# Side-chain swaps in a minibinder against a DUF3806 protein

An aspartate flanked on its helix by a phenylalanine and a valine placed a negative charge amid nonpolar side chains at this binding site. The target was a DUF3806 domain-containing protein from Catenulispora, or possibly a single domain of it, and its partner was an 81-residue minibinder.

Target sequence: MTSRTKPGGGETGEDMSLPEALAAELTRIAEQYRRLPHSKFALRLEPYGDRARAGHWLASQLTALAQGIESWDSPRPPVWRELPVLGVFALGDQIAVVGNDLLSAYRSLKDPHGILVWTPGEGRVPADEAMAAVLESATALRLAL

Starting binder sequence: MSVEELFDELIEEVLNAKDVEALKSRLKELLEKMSDEDADKFYFKLLRLYNNRNLGIDQFKNVREFIEFFMDLYARRRRRR

A model of the two together, with the target as the first chain:
Amino acid sequence: MTSRTKPGGGETGEDMSLPEALAAELTRIAEQYRRLPHSKFALRLEPYGDRARAGHWLASQLTALAQGIESWDSPRPPVWRELPVLGVFALGDQIAVVGNDLLSAYRSLKDPHGILVWTPGEGRVPADEAMAAVLESATALRLAL
Amino acid sequence: MSVEELFDELIEEVLNAKDVEALKSRLKELLEKMSDEDADKFYFKLLRLYNNRNLGIDQFKNVREFIEFFMDLYARRRRRR
Repeated sequence: MTSRTKPGGGETGEDMSLPEALAAELTRIAEQYRRLPHSKFALRLEPYGDRARAGHWLASQLTALAQGIESWDSPRPPVWRELPVLGVFALGDQIAVVGNDLLSAYRSLKDPHGILVWTPGEGRVPADEAMAAVLESATALRLAL
Repeated sequence: MSVEELFDELIEEVLNAKDVEALKSRLKELLEKMSDEDADKFYFKLLRLYNNRNLGIDQFKNVREFIEFFMDLYARRRRRR
């Protein structure tokens, strides 16, 4: 028995799948950023520095994994594109958009627990492990906000 | 011309533009006439285009400049709802 996957993969039980759990976290985070008063973005938020930096960091993580998943069948890693800063007004919306891109890429995989995807620092890792790591990062941010 | 056809035309003009400044002026006029629903649709189209991984370097610079200008106009509109 693998510890990474539920039997029957397509079943929706009381446990949320990785993409469902991530979607829920990103929805909450995006709404928190959309409602955040402009003056609050520069307030300190450890370990990220401040709330603006935390949001941009998360969006960058989502973008990088989406690239890695989309390039999974390439023998070379993608050219990692840095997500540019658009300003704090857009940050919640950026998180929602790049999060949806990641979720769409992940959901298109036929075997997410068997497929290796590219990551910026670790070469190739199983797609479900990469998603679980991003989910953990998203949850940590939601709790810190 | 449908709103969606107008959006597609604007996006193609941004992607191929030598001078984004003329497009900014046109966008300002169009945004003033758009419904809130249409403005939101266009905003999210721009954000998705901004994240498009197949854009060339010059195309991406155009999209970035255009969306930064759009954000200045759109933010005030959305806050007032």

The aspartate, Asp93, shared its helical surface with Phe89, Ala90, Gln94, Val97, Val98 and Asp101, beside a target loop running from Arg81 to Gly87. The binder approached with its third and fourth helices and the loop between them.

All structures and outcomes were computed rather than measured, each effect resting on a prediction model's assessment of the interface. Every step introduced one swap into the parent sequence, meaning the best binder design at that point.

## Step 1. R78N

The model indicated that R78N greatly weakened the interface. Arg78, on binder helix 4, had formed a salt bridge with target Asp93, despite lying near the positive charge of target Arg34. Asparagine is neutral and much shorter, so loss of that bridge was a plausible cause, although the variant could not be placed reliably on the target. The swap was discarded.

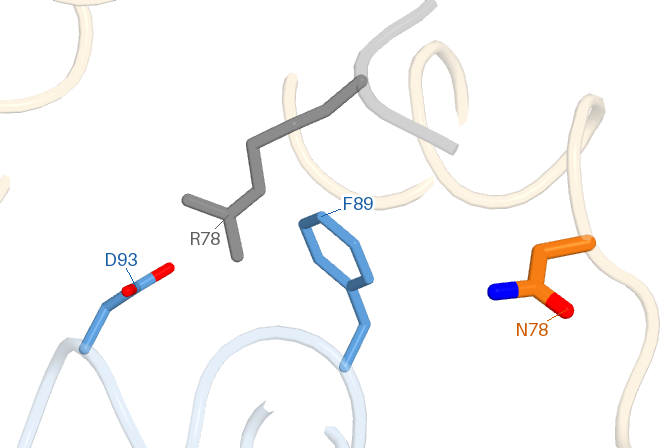
R78N overlaid on the earlier design's pose, with the old side chain in gray, the new one in orange, and target Phe89 and Asp93 in blue. Only one of the repeated predictions is pictured each time, with dashes for its possible hydrogen bonds; the text follows the consensus of the predictions, so the two can differ.

## Step 2. Y43F

Y43F was predicted to weaken binding severely. From binder helix 3, Tyr43 had both rested against target Asp93 and hydrogen-bonded to it. Phenylalanine retains the ring and lacks only the hydroxyl, yet the variant had no dependable binding orientation. This suggested that the hydrogen bond mattered, perhaps because a carboxylate partly shielded from water needs a polar partner. Tyr43 was retained.

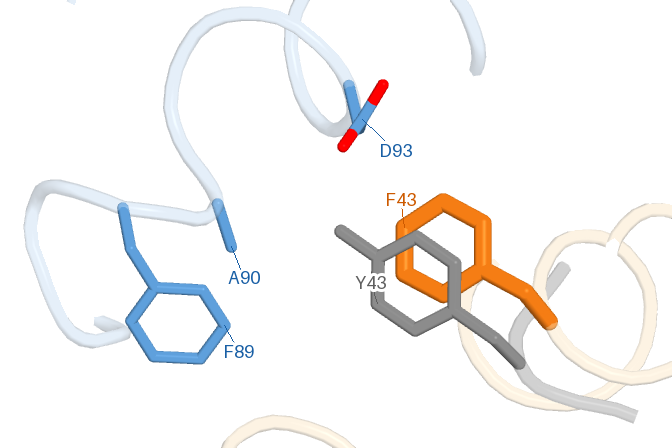
Y43F with target Phe89, Ala90 and Asp93.

## Step 3. N52R

Given N52R, the binder was expected to bind better. Asn52, on helix 3, had only grazed target Arg81, whereas the longer, positively charged arginine formed salt bridges with target Glu70 and Asp101. These pairings probably accounted for the gain.

Elsewhere, binder Asn51 acquired a hydrogen bond to target Gln94, and binder Arg53 settled against target Pro84. The binder's Ile67 and Met71 lost their packing against the target's Leu86 and Ala90, respectively. The variant became the parent sequence.

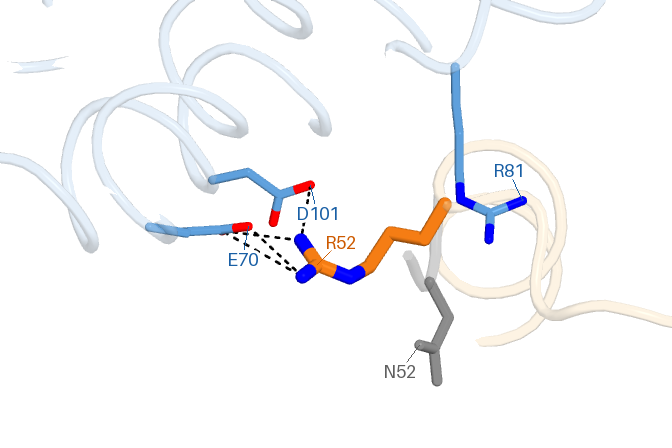
N52R with target Glu70, Arg81 and Asp101.

## Step 4. R53E

The R53E variant roughly matched the parent sequence in predicted binding. Arg53, in the binder loop, had lain against target Glu82 and Pro84 and hydrogen-bonded to the Glu82 backbone. Glutamate merely brushed target Arg81. Since both the charge reversal and the lost contacts were tolerated, this side chain appeared to contribute little. The swap was not adopted.

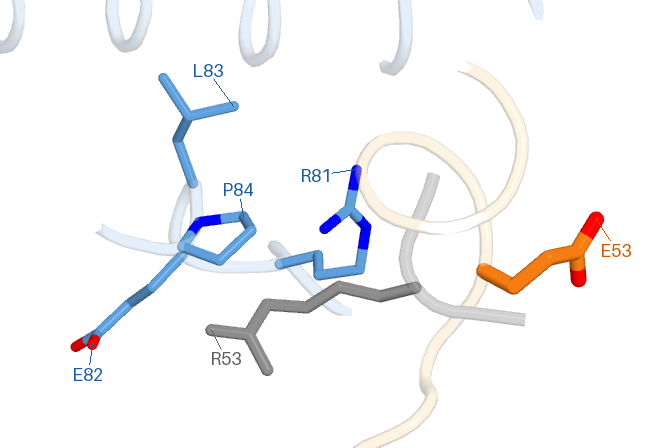
R53E beside target Arg81, Glu82, Leu83 and Pro84.

## Step 5. R53K

According to the model, R53K left the interface about as strong as before. Lysine preserved the positive charge but exchanged arginine's contacts with target Glu82 and Pro84 for a glancing approach to Arg81. Binder Asn51 also lost its packing against target Val98. Neither charge seemed to be preferred at this loop position, and the parent sequence stood.

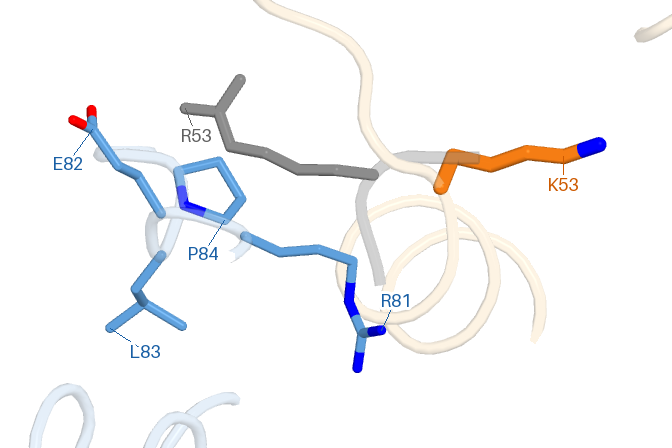
R53K beside target residues Arg81 to Pro84.

## Step 6. R78E

R78E sharply reduced predicted binding. The helix 4 arginine had leaned on target Phe89 and paired with Asp93, while glutamate held no consistent contact with the target. Replacing the partner of an aspartate with another acid probably turned attraction into repulsion.

Binder Ile67 and Met71 regained their packing against target Leu86 and Ala90, but binder Asn51 lost its hydrogen bond to target Gln94, and binder Arg53 left target Pro84. The swap was rejected.

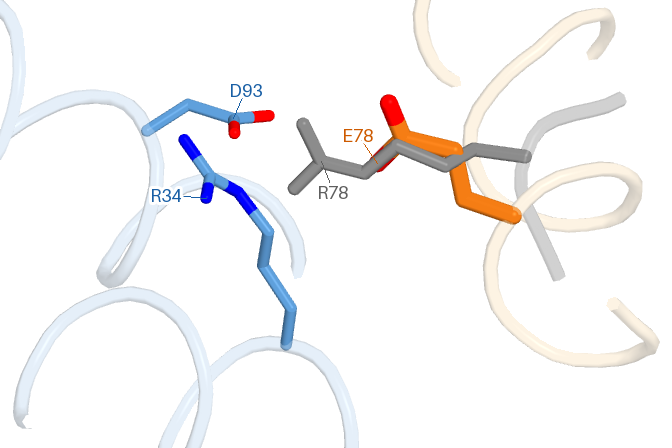
R78E, with the old binder overlaid on the new pose, near target Arg34 and Asp93.

## Step 7. R53N

A binder carrying R53N was predicted to bind much as before. The short, neutral amide only skimmed target Arg81, giving up the loop arginine's contacts with target Glu82 and Pro84. Acidic, basic and neutral replacements had now behaved alike, illustrating that a contact visible in a model need not add much to the interface. Arg53 remained.

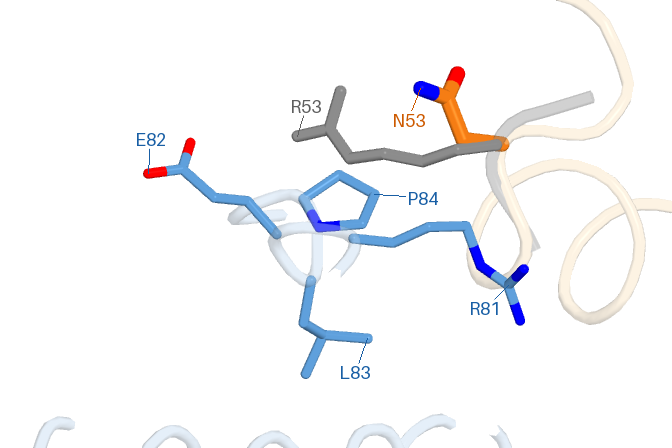
R53N alongside target residues Arg81 to Pro84.

## Step 8. L47Q

Compared with L47Q, the parent sequence remained the better predicted binder and was kept. Leu47, on binder helix 3, had packed against target Asp93 and Val97. Glutamine touched target Leu86, Asp93 and Gln94 and hydrogen-bonded to the Gln94 backbone, but the Val97 contact disappeared, as did that between binder Arg53 and target Pro84. The new polar interaction apparently could not compensate for a well-fitted hydrophobic side chain.

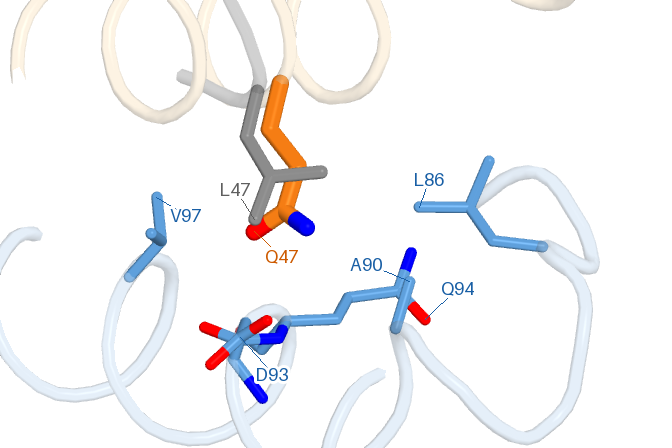
L47Q among target Leu86, Ala90, Asp93, Gln94 and Val97.

## Step 9. L47H

The model judged the interface far weaker with L47H, which was discarded. Where leucine had sat against target Asp93 and Val97, no contacts could be assigned to histidine because the variant's placement was uncertain. Its rigid, polar ring may have fitted poorly into a space that accommodated an aliphatic side chain.

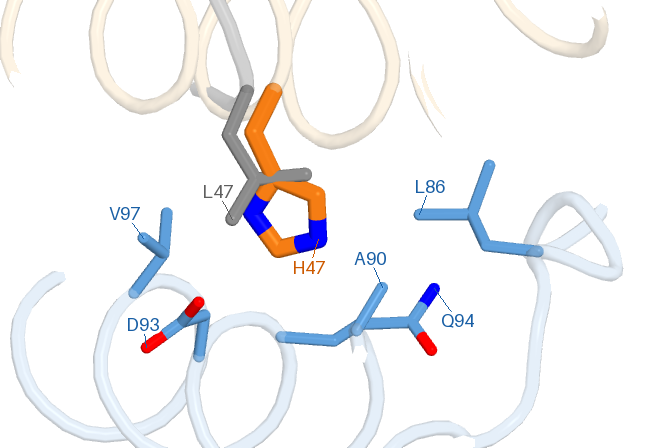
L47H among target Leu86, Ala90, Asp93, Gln94 and Val97.

## Step 10. R78N

R78N, now introduced alongside Arg52, was again predicted to weaken binding greatly. It removed the side chain that had paired with target Asp93 and rested on Phe89, and no trustworthy arrangement of the complex emerged. The salt bridges added on binder helix 3 seemingly could not substitute for this attachment on helix 4, so Arg78 stayed.

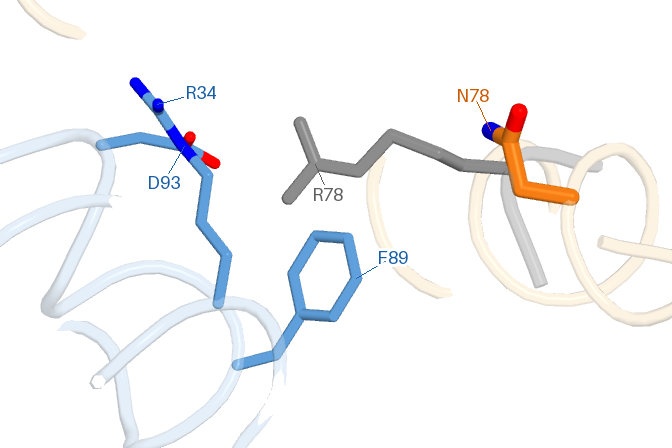
R78N overlaid on the earlier design's pose, with target Arg34, Phe89 and Asp93.

## Step 11. R52G

With R52G, the binder was expected to bind less well. The salt bridges to target Glu70 and Asp101 gave way to marginal contact with Arg81, and binder Arg53 ceased to pack against target Pro84. Glycine can also destabilize a helix, but asparagine had likewise been inferior here, which made the missing charge pairs the simpler explanation. Arg52 was retained.

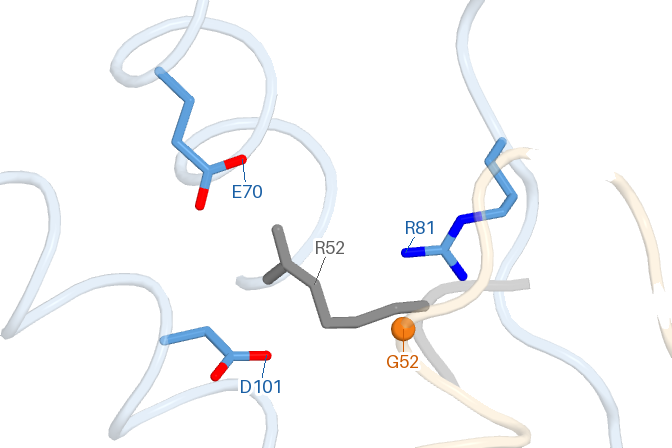
R52G with target Glu70, Arg81 and Asp101.

## Step 12. N51P

The N51P variant fell below the parent sequence in computed binding and was dropped. Binder Asn51 had nestled against target Leu83 and Val98 and hydrogen-bonded to Gln94. Proline made only faint contact with target Arg81, Leu83, Val98 and Asp101.

The losses extended to its neighbors: binder Tyr50 and Arg53 no longer packed against target Leu86 and Pro84, respectively, and binder Arg52 lost its bridge to target Glu70. Proline lacks a backbone amide hydrogen and may have distorted the end of helix 3.

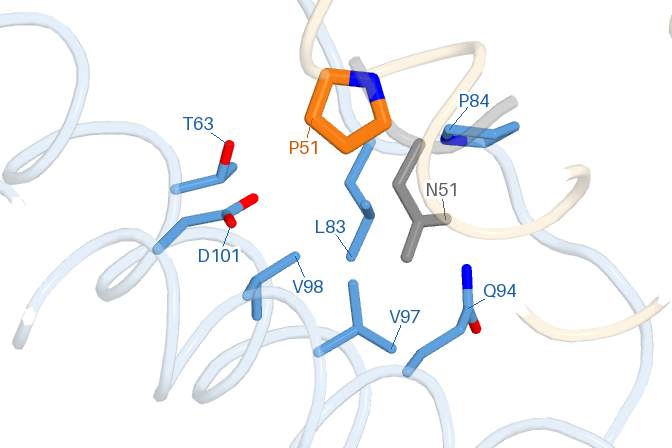
N51P with surrounding target residues, including Leu83, Gln94, Val98 and Asp101.

## Step 13. L47V

In the model, L47V weakened the interface. Valine kept contact with target Val97 and added Leu86 and Gln94, but lost leucine's packing against Asp93. Binder Arg53 also parted from target Pro84. Valine is nonpolar, but shorter than leucine and less favorable in helices. Together with the glutamine and histidine results, this implied that position 47 depended on leucine's shape as well as its hydrophobicity, and Leu47 stayed.

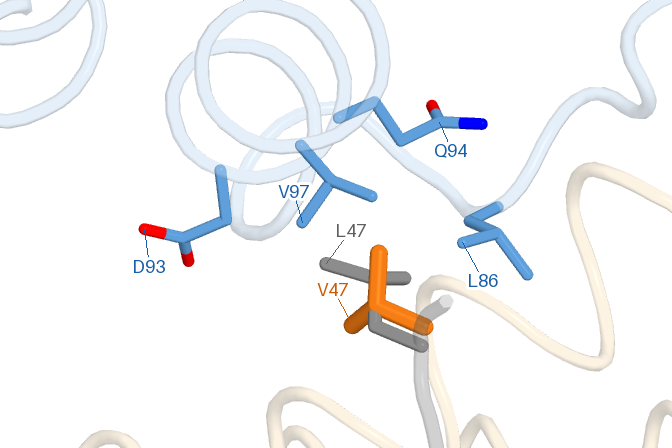
L47V with target Leu86, Asp93, Gln94 and Val97.

## Step 14. R48N

R48N lowered predicted binding and was not carried forward. Arg48, on binder helix 3, had lain against target Val97 and formed a salt bridge with Asp101. Asparagine kept both partners, but the bridge became a hydrogen bond from a neutral side chain. With the contacts otherwise so similar, the positive charge was probably what made arginine preferable beside this aspartate.

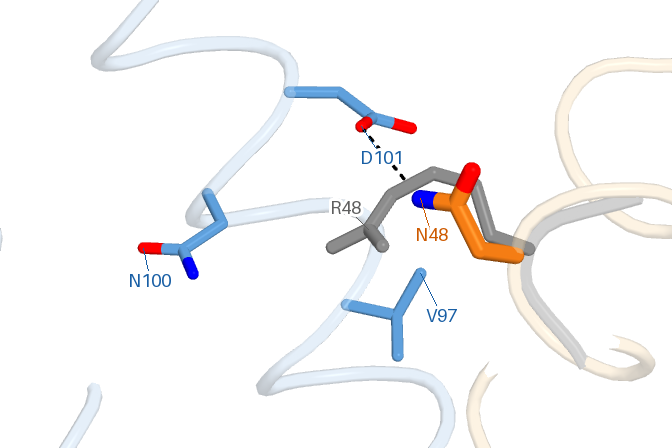
R48N with target Val97, Asn100 and Asp101.

## Step 15. M71I

Once given M71I, the binder was predicted to bind more strongly. Met71, on helix 4, had only lightly touched target Phe89 and Ala90, whereas isoleucine packed against target Leu86. Its branched, less flexible side chain may have offered that loop leucine a better hydrophobic fit.

Binder Asn54 also came to rest on target Arg81, although binder Asn51 lost its hydrogen bond to target Gln94 and binder Arg53 its packing against target Pro84. This variant, carrying N52R/M71I, became the parent sequence.

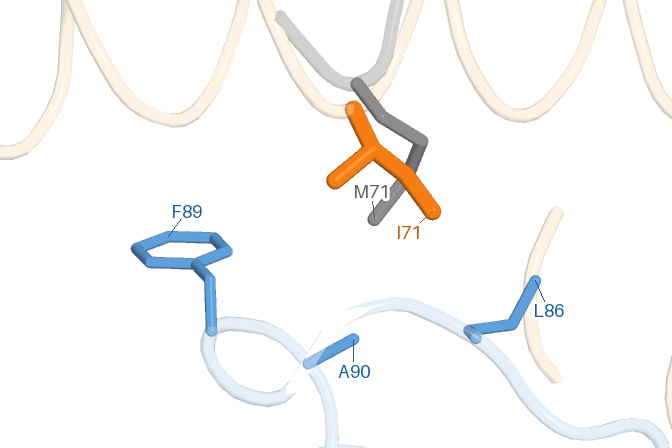
M71I with target Leu86, Phe89 and Ala90.

## Step 16. R79Q

The R79Q variant and the parent sequence were about equal in predicted binding. At this helix 4 position, arginine and glutamine alike scarcely reached target Phe89, so removing the charge presumably sacrificed little. Binder Asn54 lost its contact with target Arg81 at no apparent cost. The parent sequence was kept.

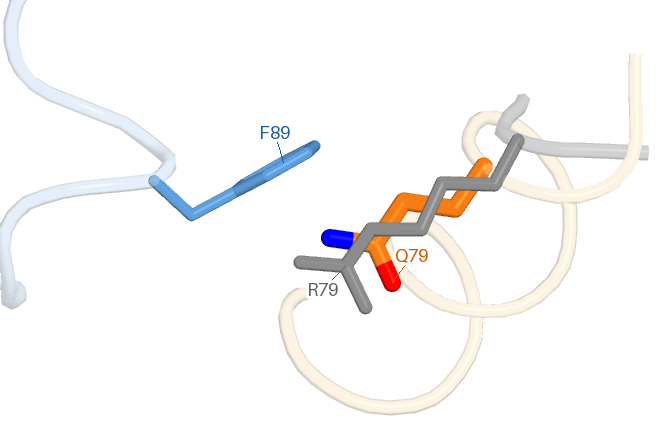
R79Q beside target Phe89.

## Step 17. Y43R

The model reported a much weaker interface for Y43R. Binder Tyr43 had supplied packing and a hydrogen bond to target Asp93, and without it the complex could not be predicted with confidence. Arginine might in principle pair with an aspartate, but this result and that of Y43F pointed to a need for a hydroxyl positioned by an aromatic ring. The swap was rejected.

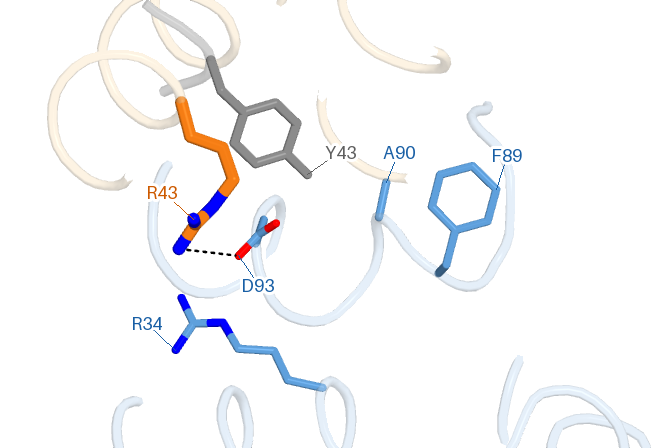
Y43R with target Arg34, Phe89, Ala90 and Asp93.

## Step 18. N54D

N54D strengthened predicted binding and was adopted. Asn54, in the binder loop, had rested against target Arg81, but aspartate made no persistent target contact, so its own contacts did not explain the gain.

Elsewhere, binder Asn51 recovered its hydrogen bond to target Gln94, and binder Arg53 and Glu68 packed against target Pro84 and Leu86, respectively. Binder Tyr74 and Arg78 both lost packing against target Phe89. An indirect effect on the loop or on the seating of the binder was possible.

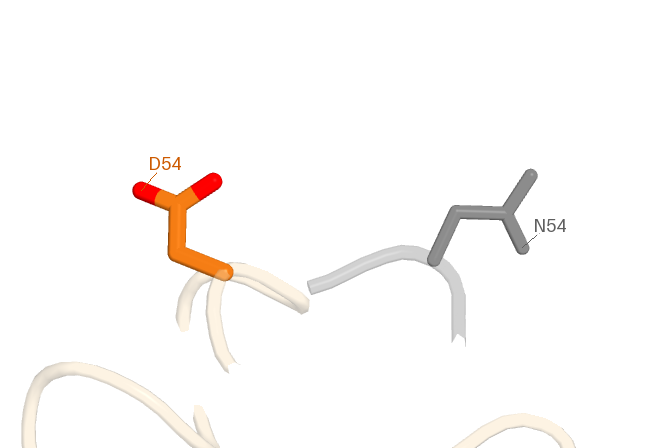
N54D, with the old binder overlaid on the new pose and no target residue near enough to be drawn.

## The resulting design and the preferences of the site

The best design carried N52R/N54D/M71I. Its interface was modelled with confidence, and its predicted binding was far better than that of the starting design.

Final binder sequence: MSVEELFDELIEEVLNAKDVEALKSRLKELLEKMSDEDADKFYFKLLRLYNRRDLGIDQFKNVREFIEFFIDLYARRRRRR

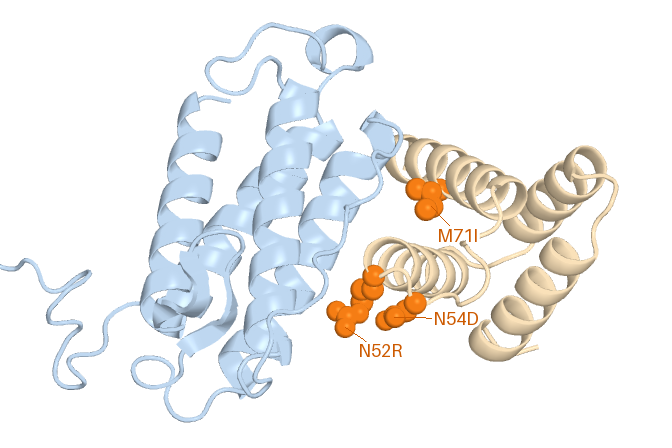
The whole final complex, with the target in pale blue, the binder in pale orange and the N52R/N54D/M71I side chains as orange spheres.

Above all, the predictions favored a binder that engaged target Asp93 with a tyrosine hydrogen bond from position 43 and an arginine salt bridge from position 78, while Leu47 covered target Asp93 and Val97. They also favored arginines at binder positions 48 and 52, both facing target Asp101 and the latter reaching Glu70. Isoleucine at binder position 71 suited target Leu86, and aspartate was preferred at binder position 54 for less certain reasons. Binder positions 53 and 79 tolerated the replacements tried.

The same predictions argued against neutralizing the binder's arginines at 48, 52 or 78, reversing the charge at 78, or replacing Asn51 with proline. Even conservative swaps at Tyr43 and Leu47 were disfavored, suggesting that the surface around target Asp93 called for a precise side-chain fit as well as suitable chemistry.